# Editing a nanobody against a FeoA family protein

The target was a FeoA family protein from Vibrionaceae: MFGFFKKNKEKHSQQDQQKTLFGAALHTEHKIKQIRQEDQEMAYFLNTLGCFEGEPVTIVSVLSDTYVISVKDARYSIDSDLAKTVVLY

The starting nanobody, numbered sequentially along its chain, was: QVQLVESGGGLVQAGGSLRLSCAASGIIFSIAIMGWYRQAPGKERELVAGILARSGKAYYADSVKGRFTISRDNAKNTVYLQMNSLKPEDTAVYYCAAVLKPEVLFNYWGQGTQVTVSS

Modelled complex:
Amino acid sequence: MFGFFKKNKEKHSQQDQQKTLFGAALHTEHKIKQIRQEDQEMAYFLNTLGCFEGEPVTIVSVLSDTYVISVKDARYSIDSDLAKTVVLY
Amino acid sequence: QVQLVESGGGLVQAGGSLRLSCAASGIIFSIAIMGWYRQAPGKERELVAGILARSGKAYYADSVKGRFTISRDNAKNTVYLQMNSLKPEDTAVYYCAAVLKPEVLFNYWGQGTQVTVSS
Repeated sequence: MFGFFKKNKEKHSQQDQQKTLFGAALHTEHKIKQIRQEDQEMAYFLNTLGCFEGEPVTIVSVLSDTYVISVKDARYSIDSDLAKTVVLY
Repeated sequence: QVQLVESGGGLVQAGGSLRLSCAASGIIFSIAIMGWYRQAPGKERELVAGILARSGKAYYADSVKGRFTISRDNAKNTVYLQMNSLKPEDTAVYYCAAVLKPEVLFNYWGQGTQVTVSS
């Protein structure tokens, strides 16, 4: 019971609801599924970069907390907090 | 009436530094996301740097990361762009921009200030 509940909880929380730019594959074109709205300031800033549902985005490099992303043919250095805000398909 | 007034542009040699200022009036500056954009001749306008109001975190175009620093002084209603190690490709008109309402993109623009970097 205890181990079964923990296993199912971990599977649900890790796999299907948390795919974001944070930790995503580099050099792969990802498709934005949504921008998280928990922090509206971050969400609107991402929109100013061209990050919207359906837009392609690529991670060019990751060094420590810095993600270099490419969106709409421009490259930006963002942090893990912004990366976690971009949900992918 | 919202006004954003840029200053500090000019002619500088490659490797030099400039500091741009943007004085804001007519907005609640302490809640505005501030940004700097630039537009070189024949190119699209691009975001150079943005600074969030609440967290104060700054984000940069990759081409300027490590050379440019955006900062804000809420007491003076002013945002700054410190530009170091300038390159000829940094030559552009630089625009200050503000997002006051979270549900819209950058709402307000300054008139621009020319930065020219000679080799």

All structures and binding outcomes described here were computed rather than measured.

## 1. I33R, R54Y

The first mutant combined I33R in CDR1 with R54Y in CDR2 and gave a large predicted loss. In the starting nanobody, which served as the template, both residues lay against the target's Glu41, and Arg54 formed a salt bridge with target Asp39. Tyrosine cannot supply that charge, and arginine may have been too long for position 33. The mutant could not be placed reliably on the target, so neither explanation was confirmed.

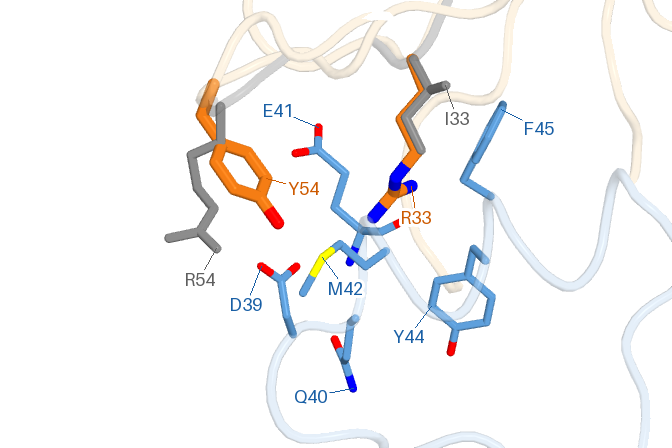
I33R and R54Y laid onto the template's pose near target Asp39, Glu41 and Phe45, with old side chains gray, new ones orange and target residues blue. Throughout, dashed lines are the polar contacts of just the one model drawn; the discussion ignores those that don't recur across predictions.

## 2. L52I, E103P, L105I

Together, L52I in CDR2 and E103P and L105I in CDR3 produced a large predicted loss. Leu52 had rested against target Glu41 and Phe45, and Leu105 against target Asn47, while Glu103 only grazed target Tyr44. No dependable binding arrangement emerged. Isoleucine branches closer to the backbone than leucine and proline restricts a loop, so any of these edits might have spoiled the fit.

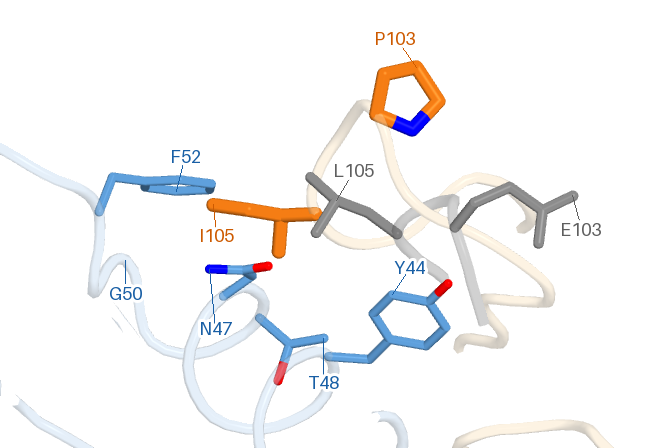
L105I and E103P near target Tyr44, Asn47 and Thr48.

## 3. K101P, P102S, N107Y

The CDR3 edits K101P, P102S and N107Y brought a predicted gain. Lys101 and Asn107 had made no lasting contact, whereas Pro101 met the target's Tyr44 and Tyr107 its Thr48. Position 102 traded packing against Tyr44 for a backbone hydrogen bond to it, and binder Phe106 left Thr48. The new rings plausibly covered this target helix better, although no edit could be credited separately. This mutant became the template.

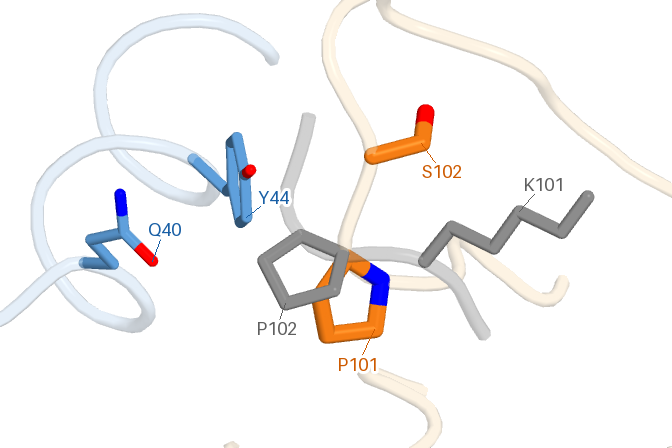
P102S and K101P near target Gln40 and Tyr44.

## 4. L52K, S102V

Pairing L52K with S102V led to a large predicted loss, with no convincing complex. Lysine put a charge where Leu52 had touched the target's Phe45, which may have cost more than nearby target Glu41 could repay. Valine added branching where Ser102 had hydrogen-bonded to target Tyr44, and could also have contributed.

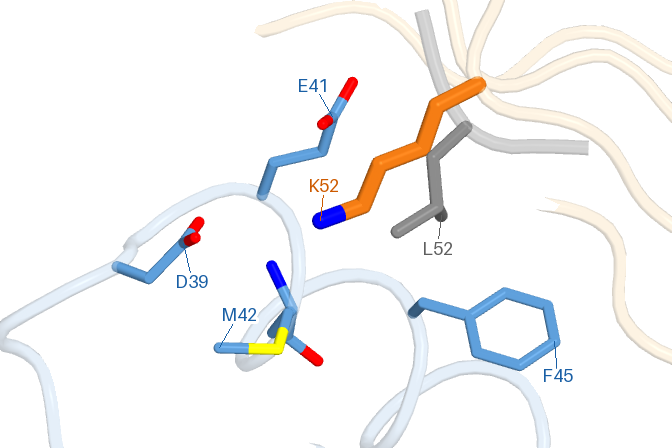
L52K laid onto the template's pose near target Glu41, Met42 and Phe45.

## 5. I31T

The single CDR1 edit I31T gave a predicted loss. Neither isoleucine nor threonine held a contact with the target, yet binder Pro101 lost its packing against target Tyr44. Ile31 may therefore have supported CDR3 indirectly, in a way that the smaller, more polar threonine could not.

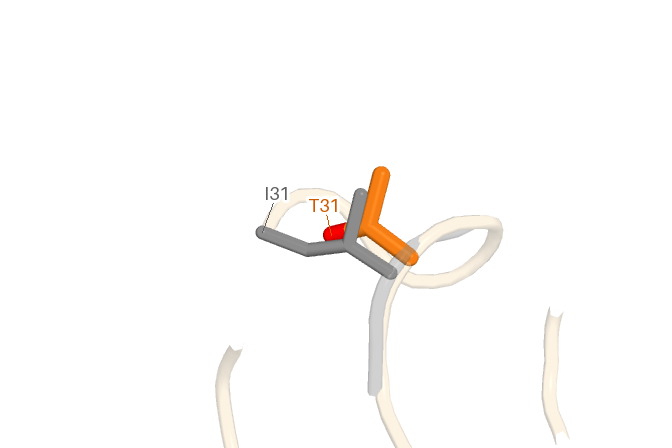
I31T, with no target residue close enough to be drawn.

## 6. R54D, E103R, L105I

For R54D, E103R and L105I, the result was a large predicted loss. In the template, Arg54 lay along target Glu41 and made a backbone hydrogen bond to it, Glu103 skimmed target Tyr44, and Leu105 covered target Asn47 and Thr48. Aspartate at position 54 may have been repelled by the acidic Glu41, but the mutant's placement was too uncertain to separate the edits.

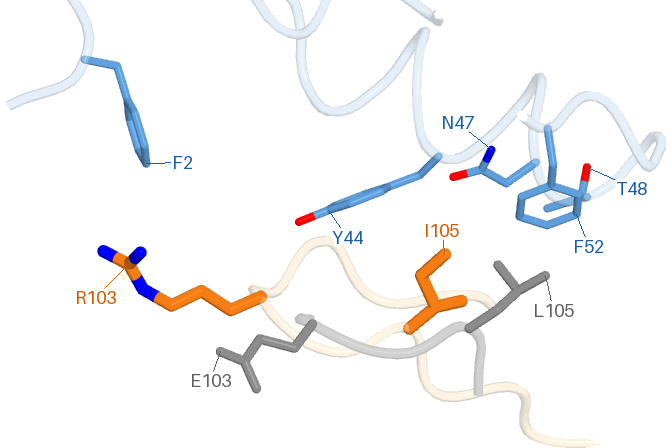
L105I and E103R near target Tyr44, Asn47 and Thr48.

## 7. V104P

V104P, in CDR3, resulted in a predicted loss. Unlike valine, Pro104 settled against target Tyr44, and binder Leu105 also reached target Phe52. However, the backbone hydrogen bond from binder Ser102 to Tyr44 disappeared. Proline probably reshaped the loop at a cost that the added packing did not cover.

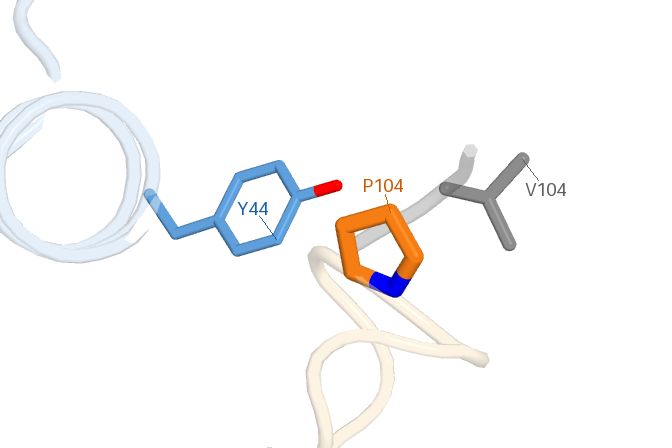
V104P beside target Tyr44.

## 8. S102G

S102G alone caused a large predicted loss. The contacts did not explain it, since Gly102 kept the backbone hydrogen bond that serine had made to target Tyr44. One possibility is that glycine left CDR3 too flexible to hold its binding shape.

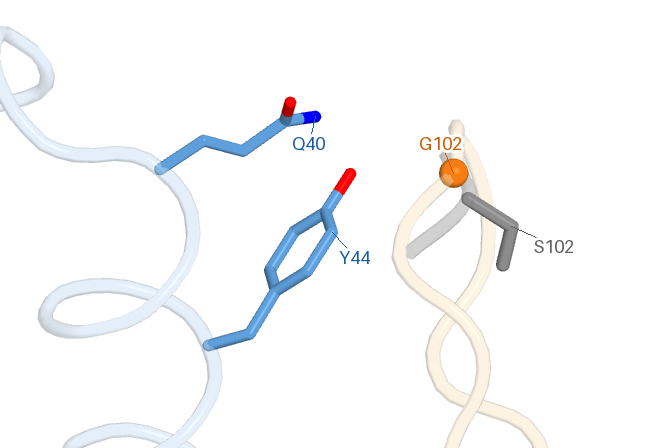
S102G near target Gln40 and Tyr44.

## 9. R54H, S55N, Y59F

The CDR2 edits R54H, S55N and Y59F gave a large predicted loss, and the nanobody found no well-defined position. Arg54 had engaged target Glu41, which Ser55 only brushed. Tyr59 had sat among target Phe45, Ile78, Asp79 and Leu82, hydrogen-bonding to Asp79. Phenylalanine keeps the ring but lacks the hydroxyl, a plausible cost that this mutant did not isolate.

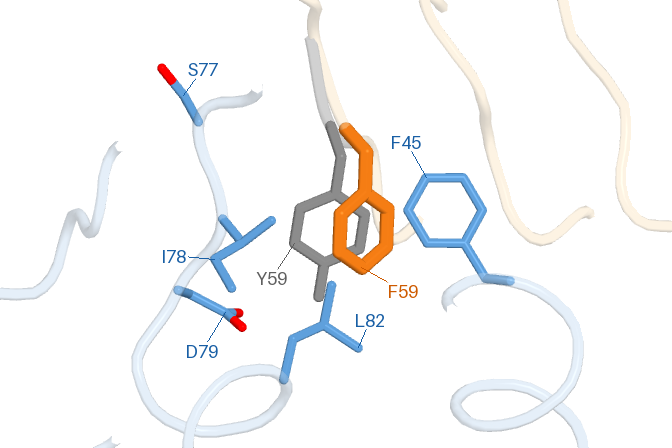
Y59F laid onto the template's pose near target Phe45, Ile78, Asp79 and Leu82.

## 10. I28T, F106Q

With I28T in CDR1 and F106Q in CDR3 came a predicted gain. Neither position touched the target consistently before or after, so the contacts offered no explanation. Both edits replaced a hydrophobic side chain with a polar one, which may have suited positions facing solvent. Both were carried forward in the new template.

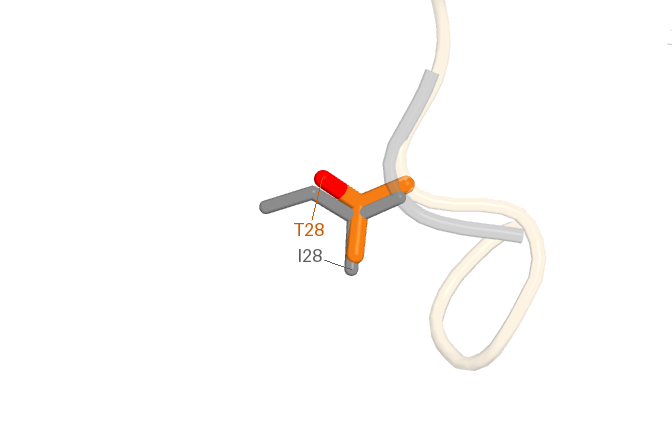
I28T, with no target residue near enough to appear.

## 11. L52M, Y59F, Y107L

Combining L52M, Y59F and Y107L produced a large predicted loss. Every edit altered a contact: Leu52 with target Glu41 and Phe45, Tyr59 with the patch around target Asp79, and Tyr107 with target Thr48. No trustworthy complex was obtained. The substitutes were all hydrophobic, which suggested that shape or hydrogen bonding mattered at one or more of these sites.

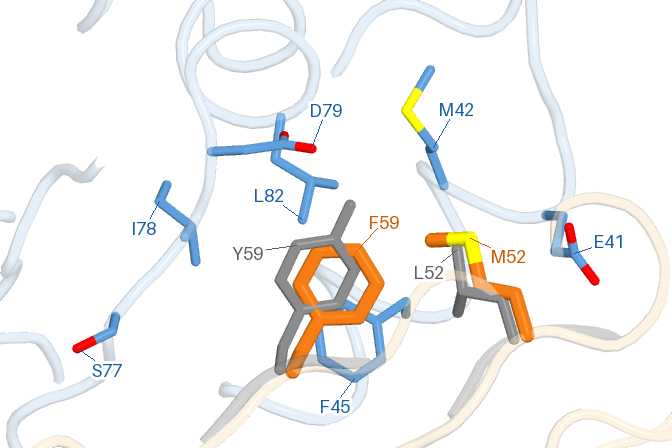
Y59F and L52M near target Glu41, Phe45 and Asp79.

## 12. A53P

The CDR2 edit A53P yielded a predicted gain. Ala53 had made a backbone hydrogen bond to target Glu41. Proline, which has no amide hydrogen, leaned against that residue instead, while binder Ser55 gained a hydrogen bond to it. Binder Leu52 extended its contact to target Met42, although binder Ile33 left Glu41. Proline probably steadied the loop in a shape suited to the helix. This mutant became the template.

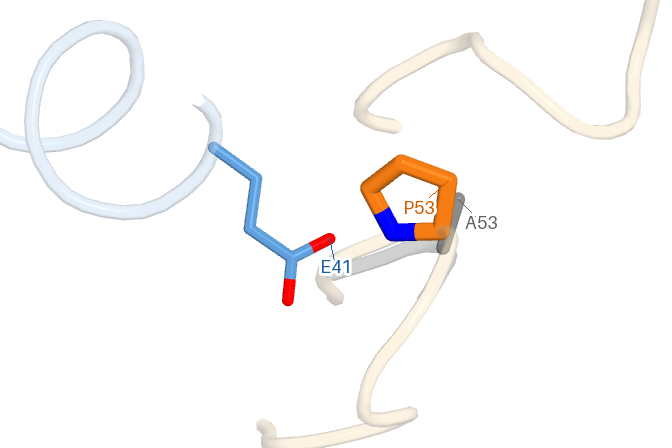
A53P beside target Glu41.

## 13. L105G

Removing a CDR3 side chain with L105G meant a predicted loss. Leu105 had spanned target Tyr44, Asn47 and Thr48, and glycine maintained none of these contacts. Binder Val104 moved against Tyr44 but apparently could not replace the leucine's broad nonpolar surface.

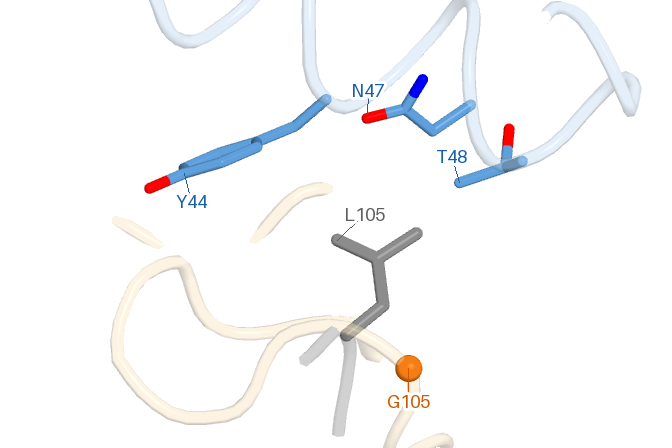
L105G near target Tyr44, Asn47 and Thr48.

## 14. L52A

L52A gave a predicted loss. Alanine still touched target Glu41 and Phe45 but no longer reached Met42, and the surrounding interface shifted. Binder Leu47 moved from target Phe45 to Leu49, while binder Ile33 and Lys57 picked up target Thr48 and Met42, respectively. Binder Tyr59 lost its contact with target Ile78 and its hydrogen bond to target Asp79. Leucine's bulk thus seemed to help seat its neighbours.

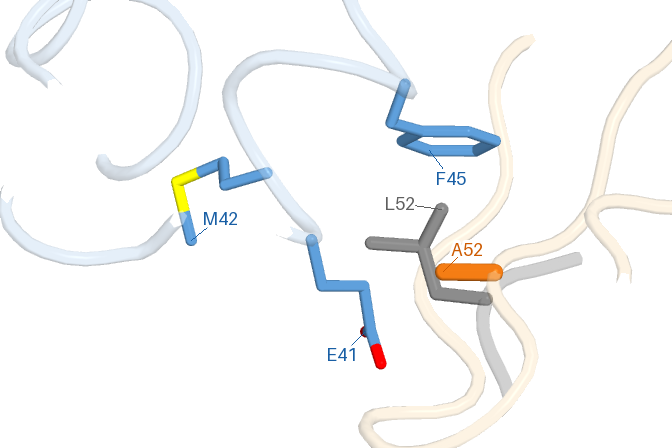
L52A near target Glu41, Met42 and Phe45.

## 15. P53G, Y107F

The mutant carrying P53G and Y107F showed a large predicted loss. Gly53 restored the backbone hydrogen bond to target Glu41, and binder Ile33 and Arg54 packed there again, but binder Leu52 lost target Met42. Phe107 kept tyrosine's contact with target Thr48. A looser CDR2 would fit the earlier advantage of proline over alanine, though the missing hydroxyl at position 107 could also have mattered.

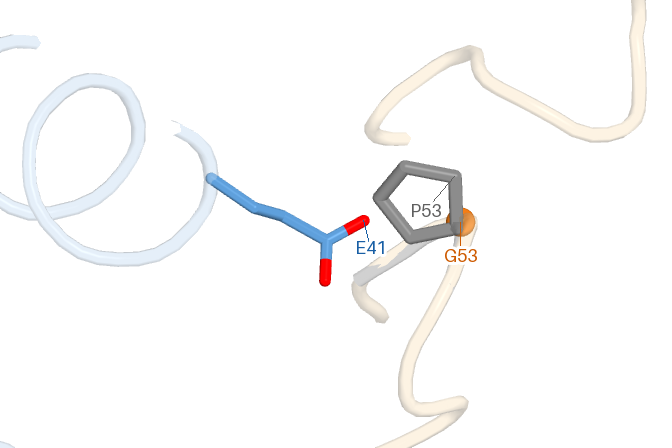
P53G beside target Glu41.

## 16. S55K, Y59H, S102V

S55K, Y59H and S102V together brought a large predicted loss and left the binding geometry unresolved. Ser55 had hydrogen-bonded to target Glu41, Tyr59 had bridged target Phe45 and Asp79, and Ser102 had only light contact with target Tyr44 in this template. Lysine may have been too long, histidine too small and polar, or valine too branched, but their effects could not be separated.

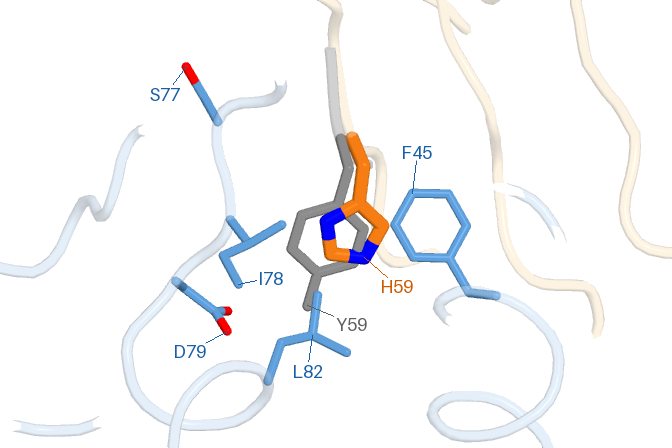
Y59H near target Phe45, Ile78, Asp79 and Leu82.

## The final design

The best design was mutant 12, which carried I28T, A53P, K101P, P102S, F106Q and N107Y. It represented a large predicted gain over the starting nanobody, and its interface was modelled with confidence.

Its sequence was: QVQLVESGGGLVQAGGSLRLSCAASGITFSIAIMGWYRQAPGKERELVAGILPRSGKAYYADSVKGRFTISRDNAKNTVYLQMNSLKPEDTAVYYCAAVLPSEVLQYYWGQGTQVTVSS

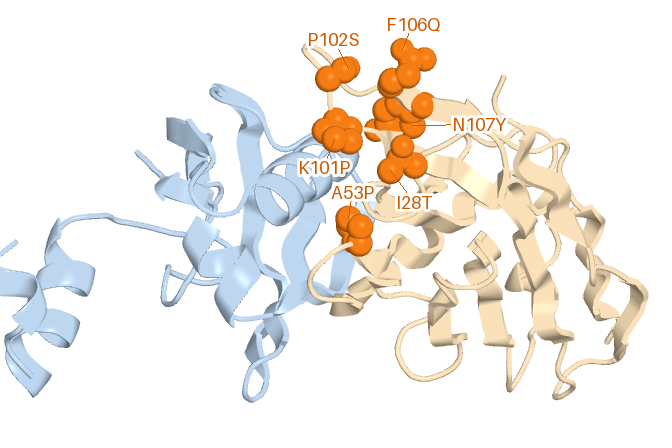
The final complex, with the target pale blue, the binder pale orange and side chains that differ from the start shown as orange spheres.

## What this target wanted from a binder

The predictions favored close coverage of the target helix bearing Glu41 to Thr48. In CDR2, this meant a full-sized leucine at 52 against target Met42 and Phe45, a rigid proline at 53, and Arg54 and Ser55 to engage the target's acidic Asp39 and Glu41. In CDR3, Pro101, Leu105 and Tyr107 supplied ring or aliphatic surfaces around target Tyr44 and Thr48.

Around the neighbouring target strand, the modelled interface used binder Tyr59 for both packing and hydrogen bonding, and binder Lys57 for salt bridges to target Asp79 and Asp81. The binder's Tyr60 and Asp62 paired backbone to backbone with target Ser77 and Arg75. Of these binder residues, only Tyr59 was edited, and never alone.

The predictions disfavored glycine at binder positions 102 and 105, alanine at 52, threonine at 31 and proline at 104. Every mutant that replaced Arg54 or Tyr59 also showed a large predicted loss, always alongside other edits. Proline's value depended on its position, and a new contact did not by itself ensure a predicted gain.